# Mutating a minibinder against a carboxypeptidase regulatory-like domain-containing protein

The target was a carboxypeptidase regulatory-like domain-containing protein from Sinomicrobium.

Target sequence: MWKTLCFGTVVILCLFSCDCMQYLQCRVVDANTGEPLEGASYYRESIRYASETDSTGYFEGYRISNGFNCRPRLKYHVEKDEYVPAEVEWKSSRDRRDTIVIPMQKKR

Starting binder: SHELALRLYQAIDQMMKATMAQYRTGGKVDKSAEIERLAEEIVEVVGKIGDEELIRLAKELQKLKTKEHRAILKVLEQMMERLSALQ

In silico complex, binder last:
């Protein structure tokens, strides 16, 4: 009885303290041509530093968040000269484990 | 300096990527050597920056085995937040 109670207590605490693993795989492309955009600047909200997409327009990012509400959510801003800025936010949908295509519009 | 901060950011980002690649594949993609090398680079750069909180976090990172993925990612997240706060 006591061992069962201790085990149940540990399980409940683990459920409330579980971490939420957030993961984004993205490919940045020109919205009109479909061509990958190399050298697009991407950065996390609240992080001052940016990185650049590779020759295939690819980037990935991850965040470990509170498991109960999965907050804060991972969000990236994407910028490139001559393009309207874009953004992507992690969703809890399991369908979002595939690479997300981010089409960017050229400024007119 | 801005050079050291950028170098630290890049090392943290690369280590997060390597750790996540190993985690997502259940170890089929083995990044243990890369994770260990990046941890060493982070310790070196953090020592040059001299921030006490980053040093504490780098010591926590050194204690982790390369397959303790969630713990590694938690420490790296805290380092990223501290680095952003120093700017």
């Amino acid at each position: 009885m006591w061992k069962t109670l201790c085990f149940g207590t540990v399980v409940i605490l683990c459920l409330f303290s579980c971490d939420c693993m957030q993961y984004l795989q993205c490919r940045v492309v020109d919205a009109n041509t479909g061509e990958p955009l190399e050298g697009a600047s991407y950065y996390r909200e609240s992080i001052r530093y940016a990185s650049e997409t590779d020759s295939t327009g690819y980037f990935e990012g991850y965040r470990i968040s509170n498991g109960f509400n999965c907050r804060p959510r991972l969000k990236y801003h994407v910028e490139k000269d001559e393009y309207v800025p874009a953004e992507v936010e992690w969703k809890s949908s399991r369908d979002r484990r595939d690479t997300i295509v981010i089409p960017m519009q050229k400024k007119r | 300096s801005h050079e050291l901060a950028l170098r630290l950011y890049q090392a943290i980002d690369q280590m997060m990527k390597a750790t996540m690649a190993q985690y997502r594949t259940g170890g089929k993609v083995d990044k243990s050597a890369e994770i260990e090398r990046l941890a060493e680079e982070i310790v070196e750069v953090v020592g040059k920056i001299g921030d006490e909180e980053l040093i504490r976090l780098a010591k926590e990172l050194q204690k982790l085995k390369t397959k303790e993925h969630r713990a590694i990612l938690k420490v790296l997240e805290q380092m990223m937040e501290r680095l952003s706060a120093l700017q």

All structures and outcomes were computed, with each verdict resting on the score of a predicted interface and none on an experiment.

## 1. Lys74His and Ser84Asn

On binder helix 4, Lys74 formed a salt bridge with target Asp19 and touched Ile64, while Ser84 lay against target Ile47. Together, Lys74His and Ser84Asn were predicted to strengthen binding, and this candidate became the parent for subsequent mutations.

His74 hydrogen-bonded to target Asp19 and touched Ile64 and Ser65. Asn84 hydrogen-bonded to the target backbone at Ser46 and Arg48, although binder Gln87 lost contacts nearby. An amide is well suited to pairing with exposed loop backbone, but either mutation could have supplied the gain.

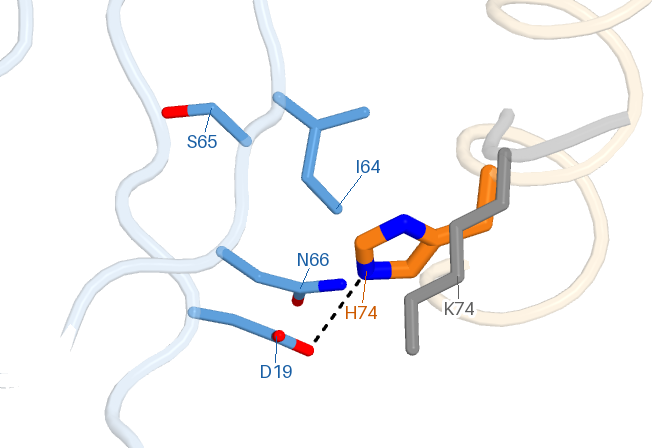
Lys74His beside target Asp19, Ile64 and Ser65, with the old side chain gray, the new one orange and target residues blue. Each close-up shows one of several predicted models, with close polar atoms joined by dashes; the text follows the consensus of the predictions, so the two can differ.

## 2. Leu6Met and Arg70Val

Leu6, on binder helix 1, grazed target Tyr49; Arg70, on helix 4, touched target Ile64 and formed a salt bridge with Asp19. The candidate was inferior to the parent by the score.

Met6 packed against target Tyr49, and Val70 retained only a packing contact with target Asp19. The cost could not be assigned to either position.

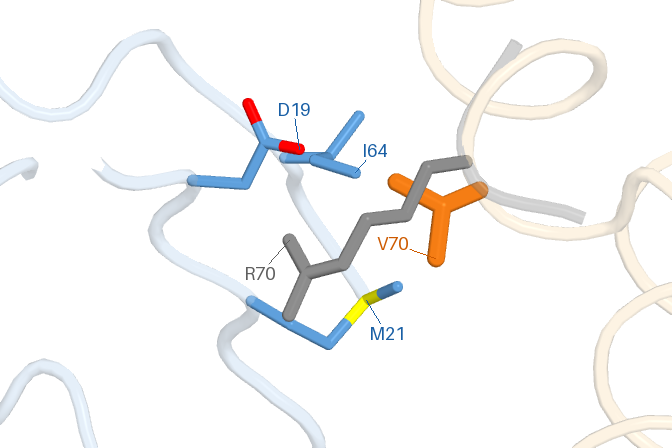
Arg70Val near target Asp19, Met21 and Ile64.

## 3. Leu83Phe and Ala85Leu

Near the end of binder helix 4, Leu83 rested on target Tyr49, and Ala85 had no stable target contact. The mutations were predicted to be deleterious.

Phe83 still met target Tyr49, Leu85 remained unengaged, and binder His74 gained a hydrogen bond to target Asn66. These contacts did not explain the decline.

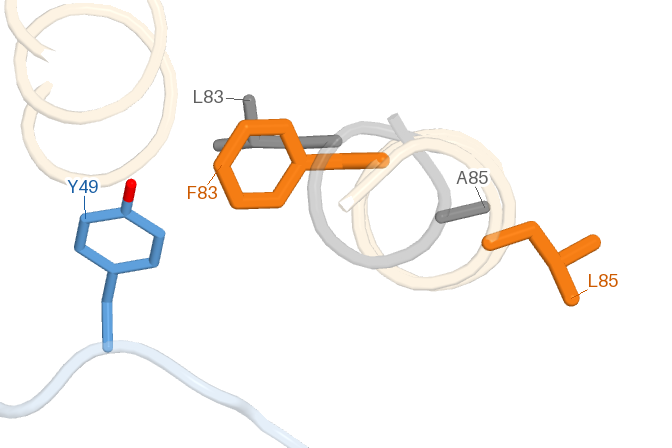
Leu83Phe and Ala85Leu with target Tyr49.

## 4. Glu77Leu and Leu83Phe

Glu77, on binder helix 4, formed a salt bridge with target Arg44, while Leu83 contacted target Tyr49. This pair of mutations was predicted to weaken binding greatly.

The complex could not be modelled reliably. Since Phe83 had accompanied a smaller decline in candidate 3, removing the acid opposite the target's arginine was the likelier cause.

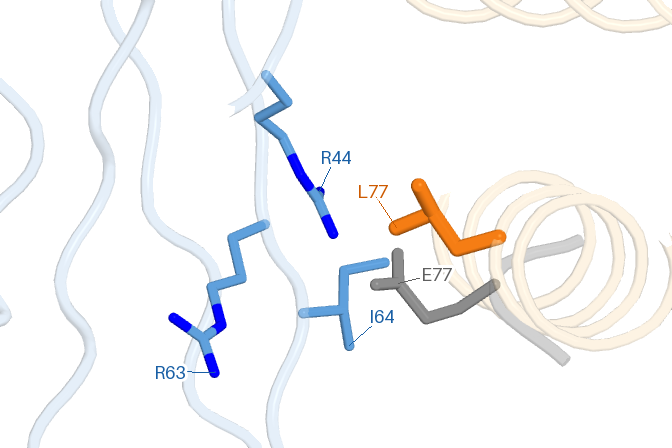
Glu77Leu with target Arg44, Arg63 and Ile64.

## 5. Leu6Pro and Tyr9Gln

In binder helix 1, Leu6 brushed target Tyr49, and Tyr9 packed against target Tyr49 and Ala50. By the score, the candidate was far inferior.

Pro6 made no lasting contact, and Gln9 kept only target Tyr49. Proline, which lacks a backbone amide hydrogen, may have disturbed the helix; losing the aromatic ring may also have mattered.

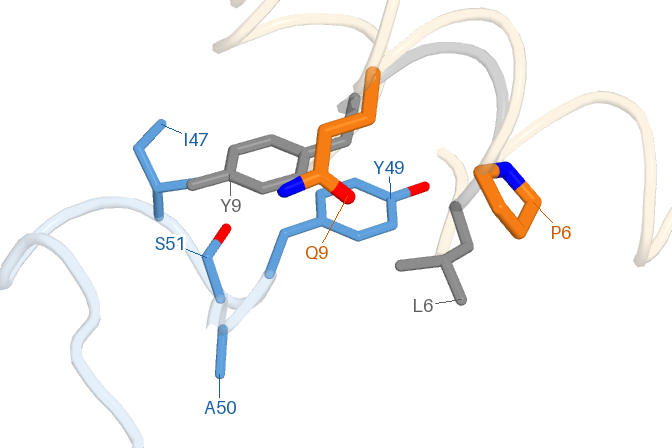
Tyr9Gln and Leu6Pro near target Ile47, Tyr49, Ala50 and Ser51.

## 6. Ala85Trp and Leu86Gln

Binder Ala85 had no regular partner, and Leu86, in the terminal loop, only skimmed target Arg48. The changes were predicted to weaken binding.

Neither new side chain engaged the target, so the added bulk of tryptophan bought no interface. Elsewhere, binder Lys17 lost its hydrogen bond to target Tyr42, but the cause of the decline was unclear.

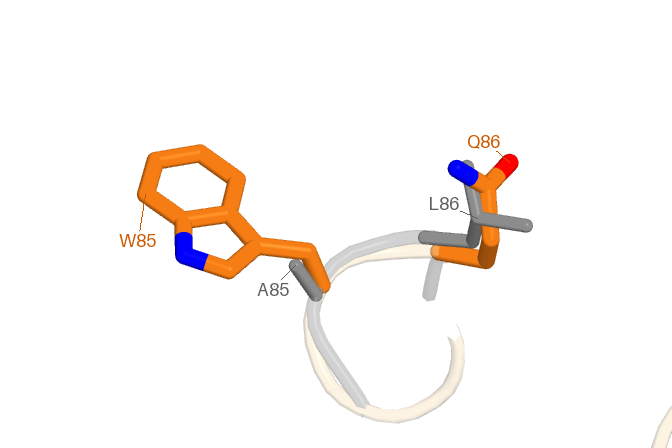
Leu86Gln and Ala85Trp, with no target residue near enough to draw.

## 7. Arg24Ala and Ala85Pro

Arg24, on binder helix 1, lay against target Tyr23, whereas Ala85 lacked a steady contact. Their replacement was predicted to be deleterious.

Ala24 no longer reached the target, and Pro85 just grazed target Arg48. Binder Glu77 gained contact with target Arg63, but Asn84 lost its packing on target Ile47 and a hydrogen bond to the Arg48 backbone. Proline may have distorted the helix end that positioned Asn84.

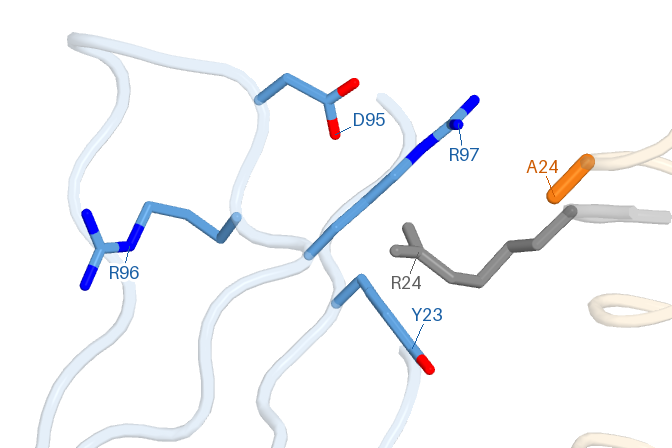
Arg24Ala with target Tyr23, Arg96 and Arg97.

## 8. His74Tyr and Met80Ile

Along binder helix 4, His74 hydrogen-bonded to target Asp19, and Met80 packed against target Ile47. The score placed this candidate as inferior to the parent.

Tyr74 touched target Asp19 and Ile64 without the hydrogen bond. Ile80 merely brushed target Arg44, and binder Asn84 lost the same contacts as in candidate 7. Shorter, branched isoleucine may have lacked methionine's reach, although the tyrosine could also have been responsible.

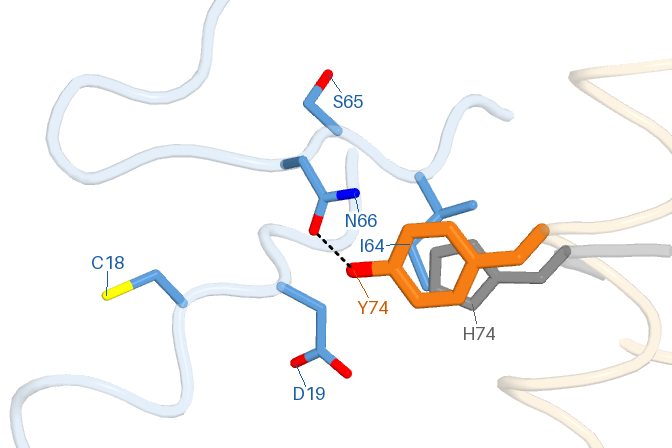
His74Tyr beside target Asp19, Ile64 and Ser65.

## 9. Ala5Arg and Lys17Ala

On binder helix 1, Ala5 touched target Tyr49, while Lys17 hydrogen-bonded to target Tyr42 and lay on Tyr62. The mutations were predicted to be roughly neutral, and the parent was retained.

Both packing contacts survived, but the hydrogen bond disappeared and Arg5 approached the like charge of target Arg48. Unless opposing effects cancelled, the lysine's hydrogen bond probably contributed little.

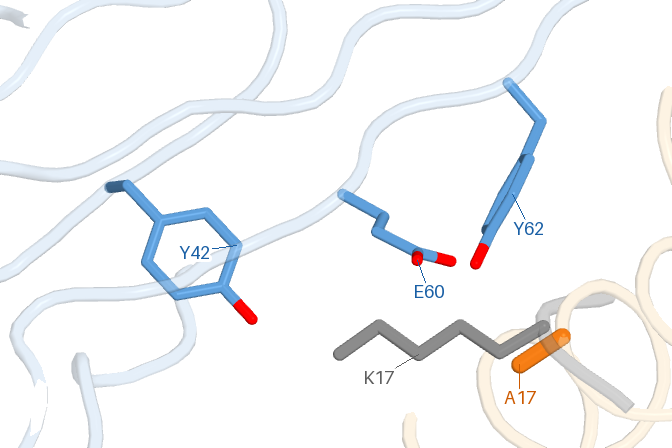
Lys17Ala near target Tyr42, Glu60 and Tyr62.

## 10. Arg24Asn and Glu77Arg

Binder Arg24 contacted target Tyr23, and binder Glu77 paired with target Arg44. The substitutions were predicted to be strongly deleterious.

Asn24 lost contact with the target. Arg77 hydrogen-bonded to the backbone of target Ile64, but gave up the salt bridge and put a positive charge beside target Arg63. Together with candidate 4, this suggested that the basic patch favored an acidic partner.

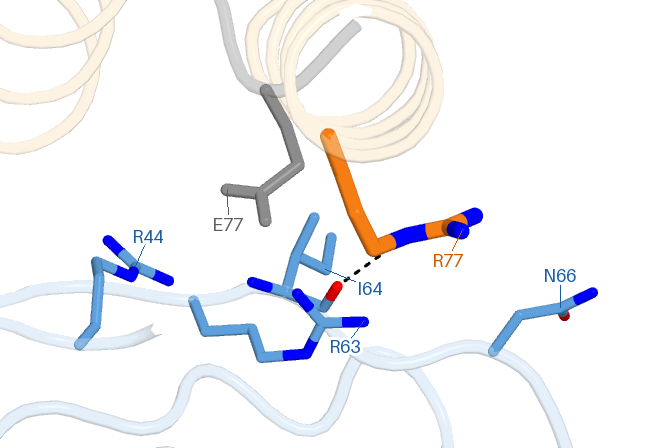
Glu77Arg with target Arg44, Arg63 and Ile64.

## 11. Lys17Gly and Arg70Ala

Binder Lys17 engaged target Tyr42 and Tyr62, and binder Arg70 formed its salt bridge with target Asp19. Superior by the score, this candidate became the new parent.

Gly17 and Ala70 made only glancing contacts, while binder Glu77 gained packing against target Arg63. Removing long, flexible side chains may have let the helices settle differently, though neither mutation was tested alone. In this combination, the salt bridge also lost in candidate 2 was dispensable.

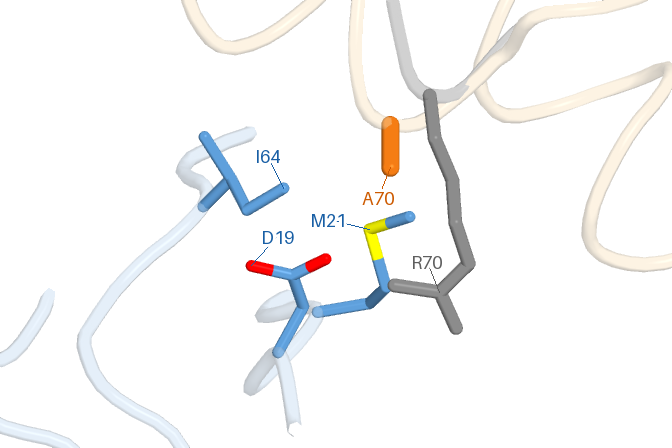
Arg70Ala near target Asp19, Met21 and Ile64.

## 12. Arg24His and Gln87Trp

In the new parent, Arg24 rested on target Tyr23, and the terminal Gln87 lightly touched target Arg48. The mutations were predicted to weaken binding.

His24 packed instead against target Arg96 and Arg97, and Trp87 only skimmed target Arg48 and Tyr49. These contacts may have been a poor exchange for packing on the tyrosine.

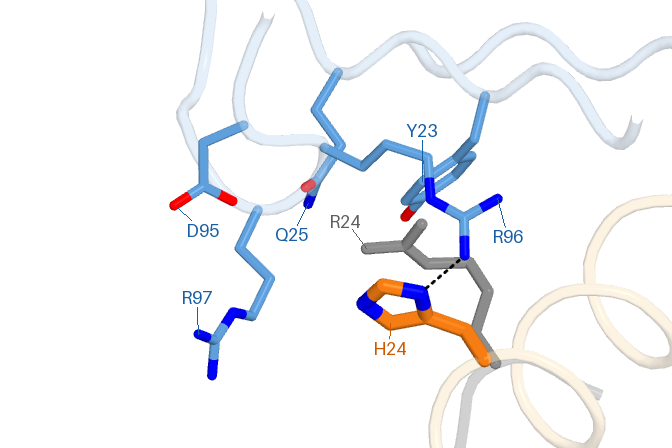
Arg24His with target Tyr23, Arg96 and Arg97.

## 13. Tyr23Leu and Arg24Lys

On helix 1, the binder's Tyr23 lay against target Met21, and its Arg24 against the target's own Tyr23. The candidate proved inferior by the score.

Both contacts persisted, and Lys24 added a hydrogen bond to target Tyr23 and a salt bridge with Glu60. Any benefit was perhaps outweighed by the loss of the binder's aromatic ring, or of the packing between binder Glu77 and target Arg63.

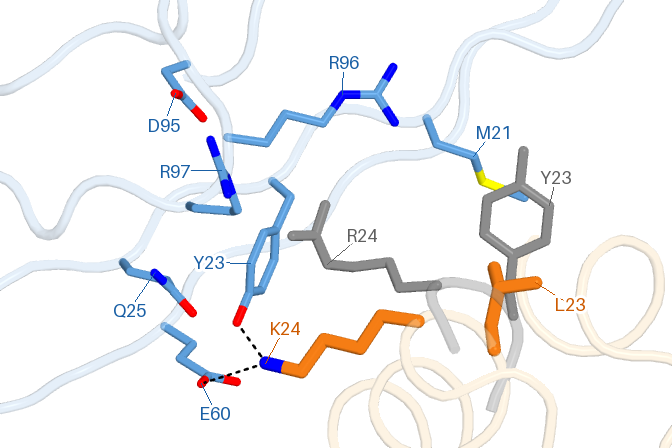
Arg24Lys and Tyr23Leu beside target Met21, Tyr23 and Glu60.

## 14. Tyr23Arg and Leu86Ile

Binder Tyr23 contacted target Met21, while the backbone of Leu86 now hydrogen-bonded to target Arg48. Binding was predicted to weaken sharply with these mutations.

Arg23 still touched target Met21, but Ile86 disengaged. Binder Met20 lost contact with target Tyr23, and binder Arg24 neared the like charge of target Arg97. A charged group probably suited the nonpolar methionine poorly, though the lost backbone bond may have contributed.

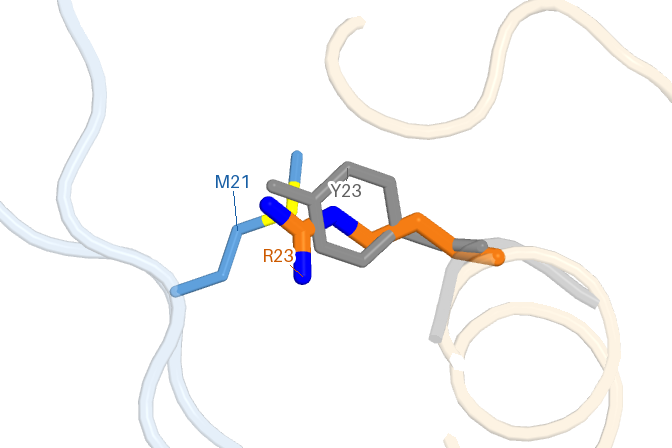
Tyr23Arg beside target Met21.

## 15. Ala70Asp and Leu83Met

Binder Ala70 grazed target Asp19, Met21 and Ile64, and binder Leu83 rested on target Tyr49. The pair of changes was predicted to be deleterious.

Asp70 packed against those same neighbors, bringing its negative charge close to target Asp19. Met83 kept its contact and binder Met80 reached target Arg44, but Asn84 lost its backbone hydrogen bond to target Arg48. Charge repulsion was one plausible cause.

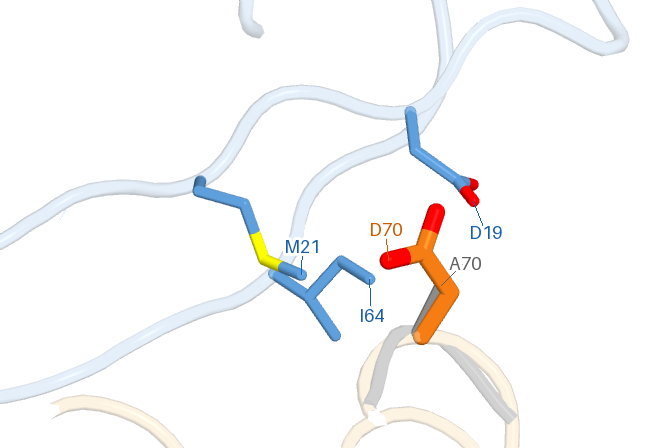
Ala70Asp near target Asp19, Met21 and Ile64.

## 16. Met16Asn and Asn84Asp

Met16, on binder helix 1, packed against target Tyr62, and Asn84 hydrogen-bonded to the target backbone at Ser46 and Arg48. The candidate was far inferior by the score.

Asp84 kept only its packing on target Ile47. Asn16 still touched target Tyr62, but binder Met20 lost target Met21. Unlike an amide, a carboxylate cannot donate hydrogen bonds to backbone carbonyls; this, and the greater polarity at position 16, may explain the drop.

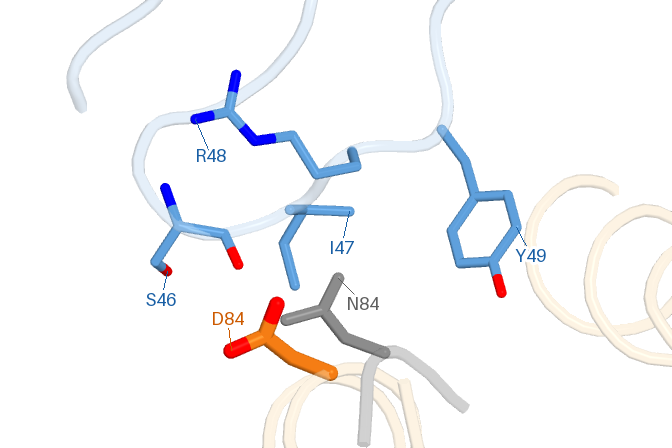
Asn84Asp with target Ser46, Ile47, Arg48 and Tyr49.

## The final design and what the predictions favor

Candidate 11, carrying Lys17Gly, Arg70Ala, Lys74His and Ser84Asn, was the best overall. It was far superior to the start by the score, and its interface was predicted with confidence.

Final binder: SHELALRLYQAIDQMMGATMAQYRTGGKVDKSAEIERLAEEIVEVVGKIGDEELIRLAKELQKLKTKEHAAILHVLEQMMERLNALQ

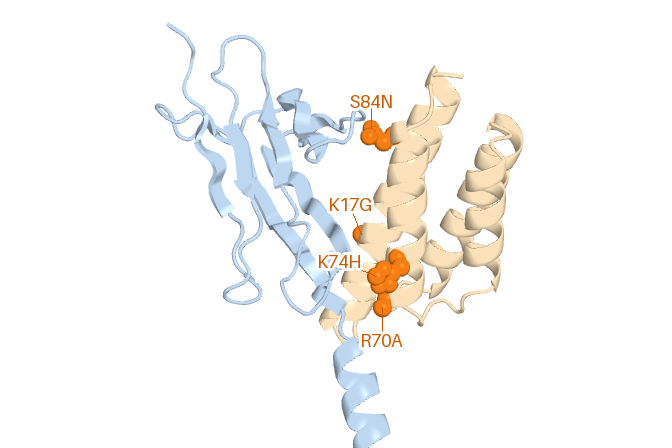
The final complex, with the target pale blue, the binder pale orange and side chains that differ from the start as orange spheres.

Because mutations came in pairs, preferences at single positions are inferences. On binder helix 4, the predictions favor histidine at 74 to hydrogen-bond with target Asp19, an acid at 77 facing target Arg44 and Arg63, and an amide at 84 to meet the target's loop backbone. Nonpolar side chains surround these: Leu73 on target Met21 and Ile64, Met80 on target Ile47, and Leu83 on target Tyr49.

On helix 1, they favor keeping Tyr9 against target Tyr49, methionines at 16 and 20 against target Tyr62, an aromatic ring at 23 against target Met21, and arginine at 24 against target Tyr23. Small residues suffice at binder positions 17 and 70.

The predictions argue against helical prolines, positive charge at binder position 77, negative charge at 70 or 84, and extra bulk at 85 and 87, where larger side chains found little to touch.